Changing a nanobody against the histidine kinase BarA

The target is BarA, a bacterial signal transduction histidine-protein kinase, and the sequence used may cover just one of its domains. The binder is a nanobody of 117 residues.

Target sequence: MTKKRVLIIDDDARNIFALSATLRARSFECVSCLSAEEALKILSTDDAIDAILIDMMMPDIDGYEAIPMIKKIPLREQTYIVSVTAQAMMGDREKCLEAGADDYISKPVDVDKLLDSLRNI

Starting design: QVQLVESGGGLVQSGDSLRLSCTASGRTSSIIGMGWYRQAPGKRRELVADIFLHGITIYADSVKGRFTISRDNTKDTVYLQMNSLKPEDTAVYYCNALKGYSGREYWGKGTQVTVSS

Residues are numbered sequentially along each chain, without an antibody numbering scheme. All structures and binding effects here are computed predictions, and none is an experimental measurement.

The starting design gathers around the target's Lys72. The binder's Asp50 and Glu105 form salt bridges with it, Tyr37 and Asn96 hydrogen-bond to it, and Tyr37, Phe52 and Leu98 lie against it. Nearby, the binder's Ile32, Phe52 and Leu53 cover the target's Met69. In CDR2, His54 rests on the target's Ile61, Ile56 on Glu37 and Leu40, and Ile58 on Ile73, while framework Leu47 meets the target's Pro74. In CDR3, Tyr101 reaches the target's Asp62, Tyr64, Glu65 and Ala99. This design is the first baseline, meaning the best design so far, on which each round builds and against which it is judged.

Round 1. If I32L/Y101T is made, binding to the target is likely to be much poorer. In the baseline, Ile32 of CDR1 lies against the target's Glu65 and Met69. The binder's Tyr101 hydrogen-bonds to Asp62, rests on Tyr64 and Glu65, and makes backbone hydrogen bonds with Tyr64 and Ala99. The variant cannot be placed reliably, so its contacts are unknown. Threonine keeps a hydroxyl but probably lacks the reach and surface of tyrosine, though either change could be responsible.

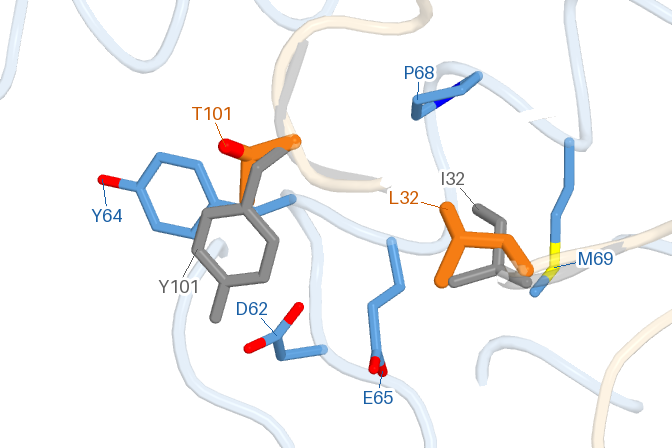
I32L and Y101T near the target's Asp62, Tyr64, Glu65 and Met69, with old side chains in gray, new ones in orange and target residues in blue. Dashes in these pictures mark polar contacts in a single prediction; the text counts only contacts that most of the models share.

Round 2. D50A/G103V on the target: probable severe impairment. Alanine removes the CDR2 carboxylate that pairs with the target's Lys72, and valine adds bulk where Gly103 of CDR3 only grazes the target's Pro68. No dependable binding arrangement emerges. The lost charge is a plausible cause, as is the loss of glycine's backbone freedom.

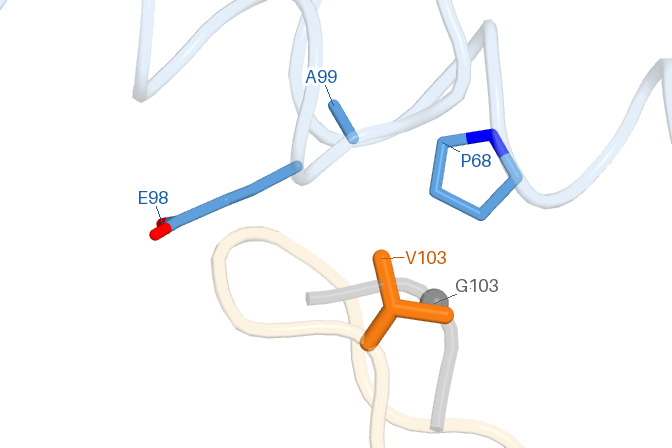
G103V beside the target's Pro68, Glu98 and Ala99.

Round 3. The binder with I32L/Y101R should bind the target less avidly than the baseline. Leu32 touches the target's Glu65 and Met69 as isoleucine does. Arg101 forms a salt bridge with Asp62 and still leans on Tyr64, but the Glu65 contact and the backbone hydrogen bonds are gone. The binder's Tyr37 also stops lying against Lys72. Arginine suits the acidic neighbors, yet its salt bridge apparently does not make up for what the pair of changes costs.

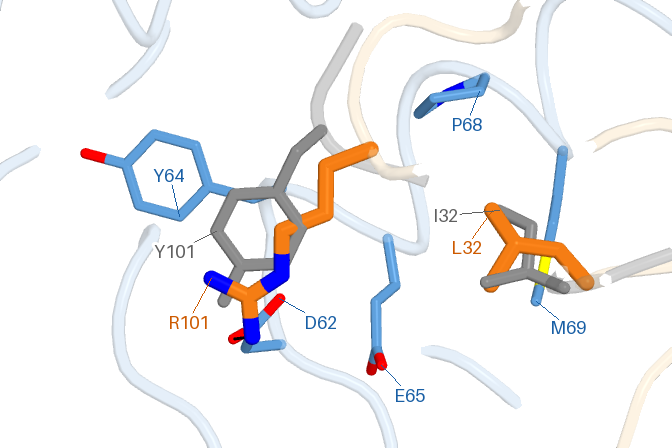
I32L and Y101R with the target's Asp62, Tyr64, Glu65 and Met69.

Round 4. With I32N/Y101D, predicted binding is far weaker. The model finds no trustworthy placement. Asparagine puts a polar amide where isoleucine covers the target's Met69, and aspartate brings negative charge to a position flanked by the target's Asp62 and Glu65. Both look chemically unfavorable, and their effects cannot be separated.

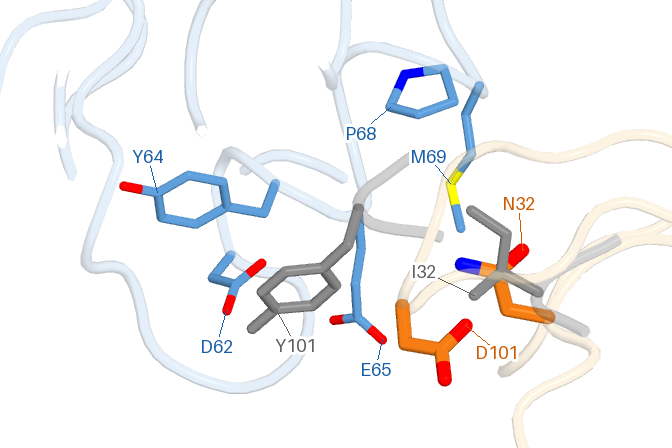
I32N and Y101D near the target's Asp62, Glu65 and Met69.

Round 5. Y101P/G103V: a large impairment is probable. The way this variant sits on the target is unresolved. Proline has neither tyrosine's aromatic ring and hydroxyl nor a backbone NH to donate, and valine again replaces the glycine near the target's Pro68. Together they may keep CDR3 from adopting the shape that meets Tyr64 and Ala99.

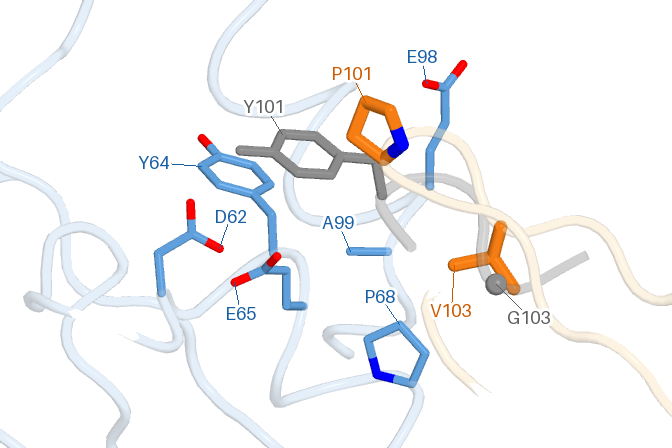
Y101P and G103V near the target's Asp62, Tyr64, Pro68 and Ala99.

Round 6. The S30G binder is expected to hold the target more tightly than the baseline. Position 30 in CDR1 makes no lasting contact with the target as either serine or glycine, so the contacts do not explain the gain. Glycine might let the loop settle more comfortably. S30G is carried forward into the baseline.

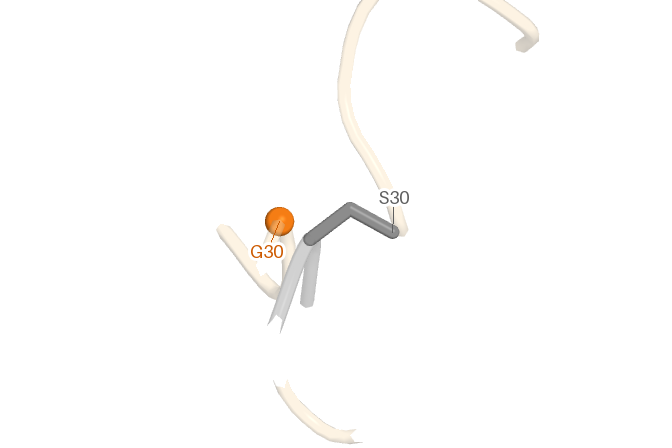
S30G, with no target residue close enough to be drawn.

Round 7. If I32L/S102N is made, binding is likely to fall sharply. In the baseline, Ser102 of CDR3 just brushes the target's Glu98, and the variant has no reliable placement to compare with it. Leu32 keeps its Glu65 and Met69 contacts in round 3, which casts some suspicion on Asn102. Still, every variant carrying I32L so far ranks lower, so leucine is not cleared.

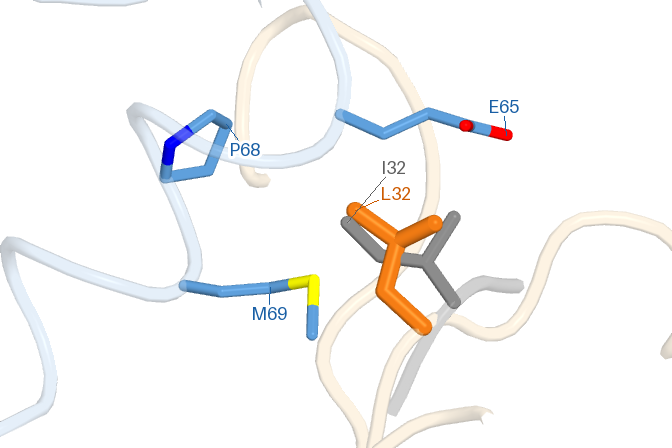
I32L beside the target's Glu65, Pro68 and Met69.

Round 8. F52L/S102G on the target: probably a heavy loss. The ring of Phe52 in CDR2 spans the target's Met69 and Lys72, and aromatic faces suit both methionine and the long side chain of lysine. Leucine is hydrophobic too, but smaller and not flat. Glycine meanwhile removes the side chain near the target's Glu98. The complex is too uncertain to show which matters more.

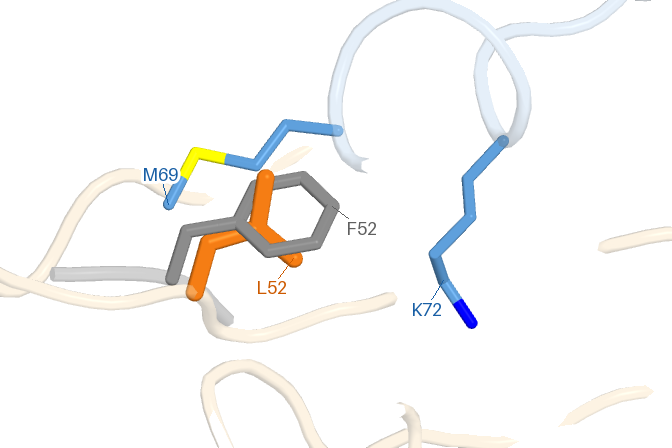
F52L next to the target's Met69 and Lys72.

Round 9. The binder with F52Y/S102R should bind far less avidly than the baseline. Tyrosine keeps the ring over the target's Met69 and Lys72, and arginine could in principle pair with Glu98, but no credible complex forms in the model. The added hydroxyl may have no room, or arginine may be too large for the CDR3 position.

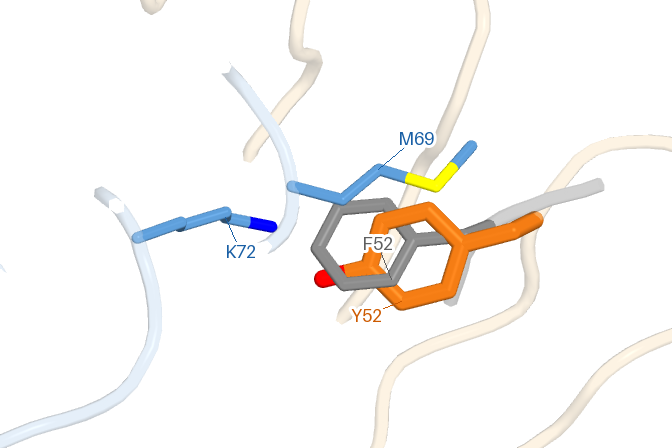
F52Y next to the target's Met69 and Lys72.

Round 10. Making G100N/S102R is likely to leave binding much poorer. The binder's Gly100 and Ser102 make only glancing contact with the target's Tyr64 and Glu98, respectively, and the variant's position is indeterminate. These residues flank Tyr101, so enlarging them could disturb its backbone hydrogen bonds. A light contact need not mean there is space to fill.

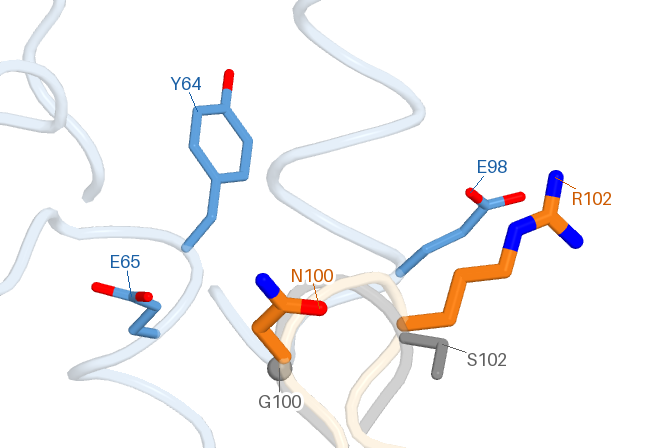
G100N and S102R near the target's Tyr64, Glu65 and Glu98.

Round 11. H54R/I58L on the target: probable improvement. Where His54 touches only the target's Ile61, Arg54 lies along both Asp60 and Ile61 and forms a salt bridge with Asp60. Leu58 keeps the Ile73 contact and also reaches Lys72, and the binder's Leu53 now meets Glu65. A long, positive side chain suits an acidic loop with a hydrophobic residue in it, though the gain belongs to the pair. Both changes join S30G in the baseline.

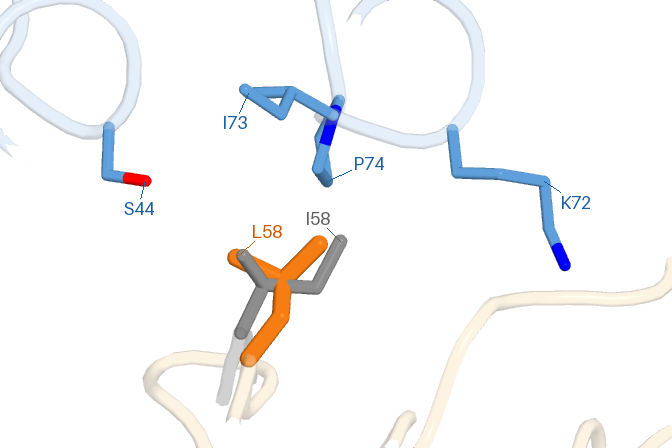
I58L among the target's Ser44, Lys72, Ile73 and Pro74.

Round 12. With F52L alone, the binder is expected to hold the target much more weakly than the baseline. Again it has no convincing placement, and this time there is no companion change. Leucine at this position is enough to cause the predicted loss, presumably because it cannot cover the target's Met69 and Lys72 as the phenylalanine ring does.

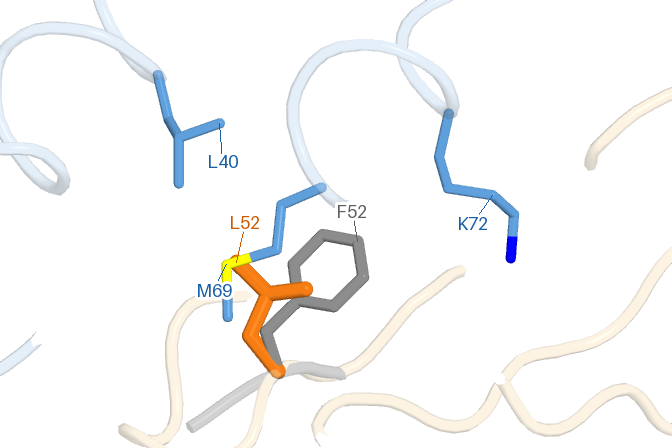
F52L laid onto the earlier design's pose, with the target's Leu40, Met69 and Lys72.

Round 13. If L53R/L98Q is made, binding to the target is likely to be far poorer. In the baseline, Leu53 of CDR2 rests on the target's Glu65 and Met69, and Leu98 of CDR3 on Pro68 and Lys72. Arginine might be expected to suit Glu65, but the model cannot settle on an arrangement. Both changes replace hydrophobic cover with polar groups near the middle of the interface, which may be the cost.

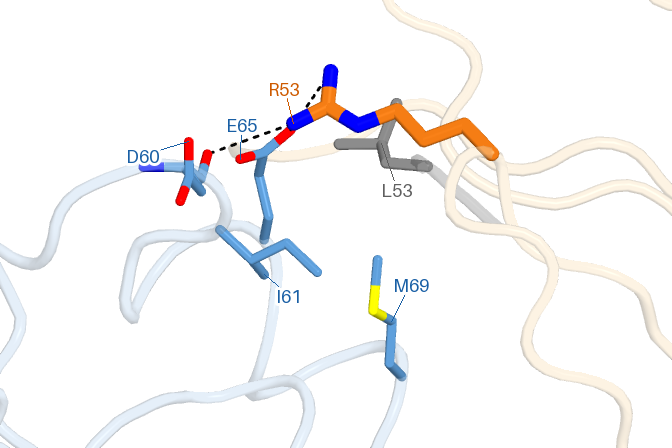
L53R near the target's Asp60, Ile61, Glu65 and Met69.

Round 14. L58F: probable major impairment. Leu58 touches the target's Lys72 and Ile73, whereas Phe58 keeps Ile73, leaves Lys72 and extends to Leu40 and Ser44. The new contacts bring no predicted benefit. Since isoleucine and leucine are both accommodated here, the likely difficulty is the size and rigidity of the ring.

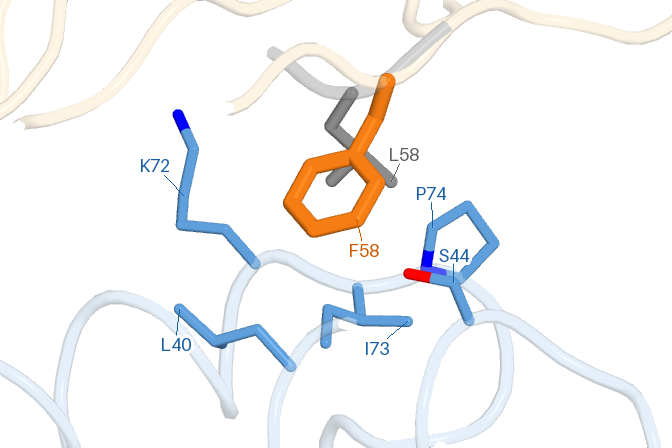
L58F among the target's Leu40, Ser44, Lys72 and Ile73.

Round 15. The D50W/E105W binder should bind much less avidly than the baseline. Both of the carboxylates that pair with the target's Lys72, from CDR2 and CDR3, become bulky, neutral tryptophans, and no reliable complex is found. Tryptophan can lie against lysine, but here it probably crowds the site while leaving the positive charge unbalanced.

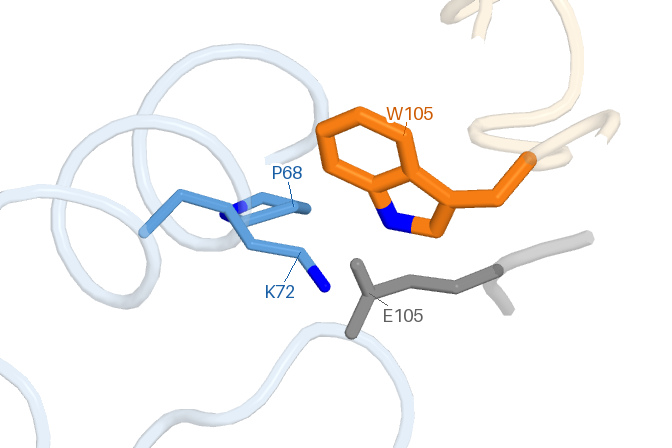
E105W beside the target's Pro68 and Lys72.

Round 16. With L98V/S102T, predicted binding drops steeply. The shorter Val98 only skims the target's Pro68 and Lys72, where leucine sits firmly, and Thr102 lightly touches Glu98 and Ala99. The binder's Ile32 picks up Pro68, but Asp50 loses its salt bridge with Lys72. One reading is that Leu98 helps hold the lysine in place for its partners, although valine is not tested alone.

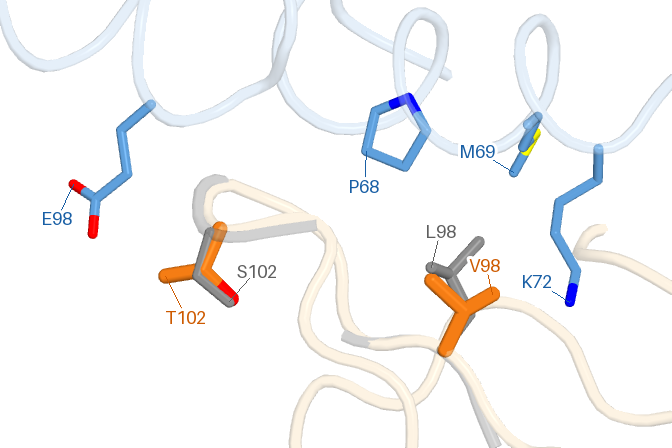
L98V and S102T with the target's Pro68, Met69, Lys72 and Glu98.

Round 17. L53H/N96D on the target: probable impairment. His53 stays on the target's Met69 and hydrogen-bonds to Glu65, and in CDR3 the hydrogen bond from Asn96 to Lys72 becomes a salt bridge from Asp96. Both look like gains, so the contacts do not account for the result. Another carboxylate near Asp50 and Glu105 may add repulsion and be costly to bury, or histidine may cover methionine less well.

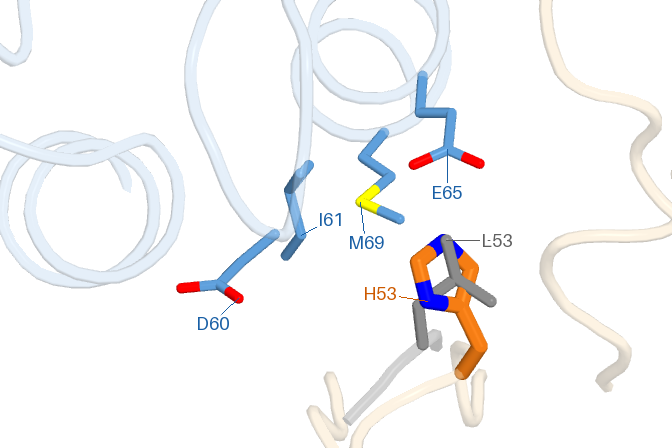
L53H near the target's Asp60, Ile61, Glu65 and Met69.

Round 18. The binder with L53I/S102T should bind the target more avidly than the baseline. Ile53 keeps the target's Met69 and gives up Glu65. Thr102, with a methyl group that serine lacks, now rests properly against Glu98. These modest changes of shape may give a closer fit, though neither is isolated. Threonine's presence here also suggests that Val98 is the main liability in round 16. Both changes are kept.

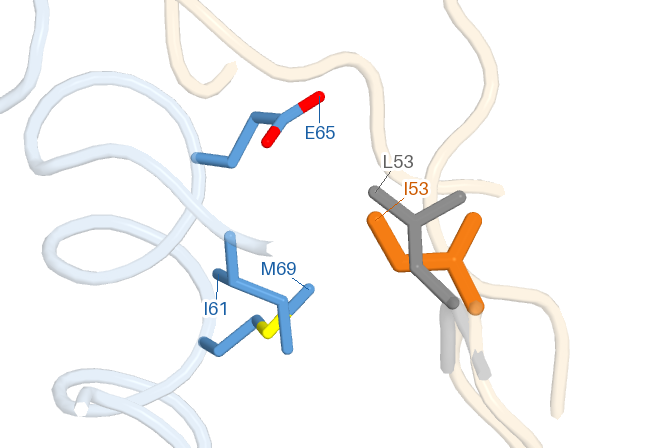
L53I beside the target's Ile61, Glu65 and Met69.

The best design overall carries S30G/L53I/H54R/I58L/S102T. It is predicted to bind far better than the starting design, and its interface is modelled with confidence. In this model Leu58 rests on the target's Ile73 without the Lys72 contact of round 11.

Final design: QVQLVESGGGLVQSGDSLRLSCTASGRTSGIIGMGWYRQAPGKRRELVADIFIRGITLYADSVKGRFTISRDNTKDTVYLQMNSLKPEDTAVYYCNALKGYTGREYWGKGTQVTVSS

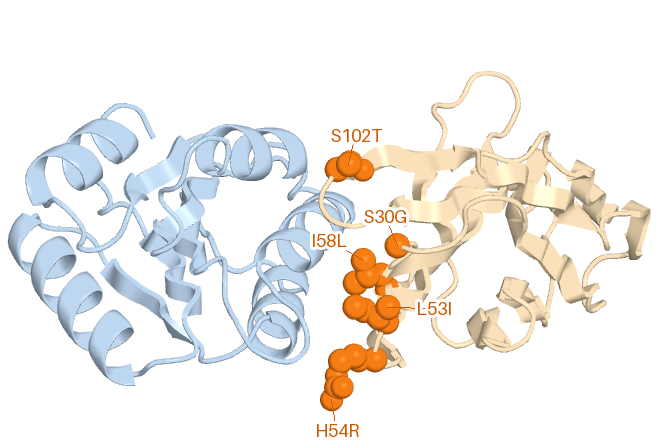
The whole final complex, with the target in pale blue, the binder in pale orange and the side chains that differ from the start as orange spheres.

The predictions favor a binder that encloses the target's Lys72, with acidic side chains at binder positions 50 and 105, neutral hydrogen-bonding partners in Tyr37 and Asn96, and hydrophobic cover from Phe52 and Leu98. Over the target's Met69 they favor Phe52 together with isoleucine at 32 and 53. Toward the target's acidic loop, the preferred design offers Arg54 to Asp60 and Tyr101 to Asp62, with Tyr101 also making backbone hydrogen bonds to Tyr64 and Ala99. It keeps the neighboring CDR3 residues small, with glycine at 100 and 103 and threonine at 102. A medium aliphatic residue at 58 suits the target's Ile73, and glycine is favored at 30 for reasons the contacts leave open. Leu47 and Ile56 contribute contacts but are never varied.

The clearest things to avoid, each tested alone, are leucine at 52 and phenylalanine at 58. With less certainty, because the changes come in pairs, the predictions disfavor removing or adding acids around the target's Lys72, replacing the binder's Tyr101, shortening Leu98, putting polar residues at 32, 53 or 98, and adding large side chains beside Tyr101. A new salt bridge does not by itself ensure better predicted binding, and the one that is kept sits alongside the original hydrophobic contact with the target's Ile61.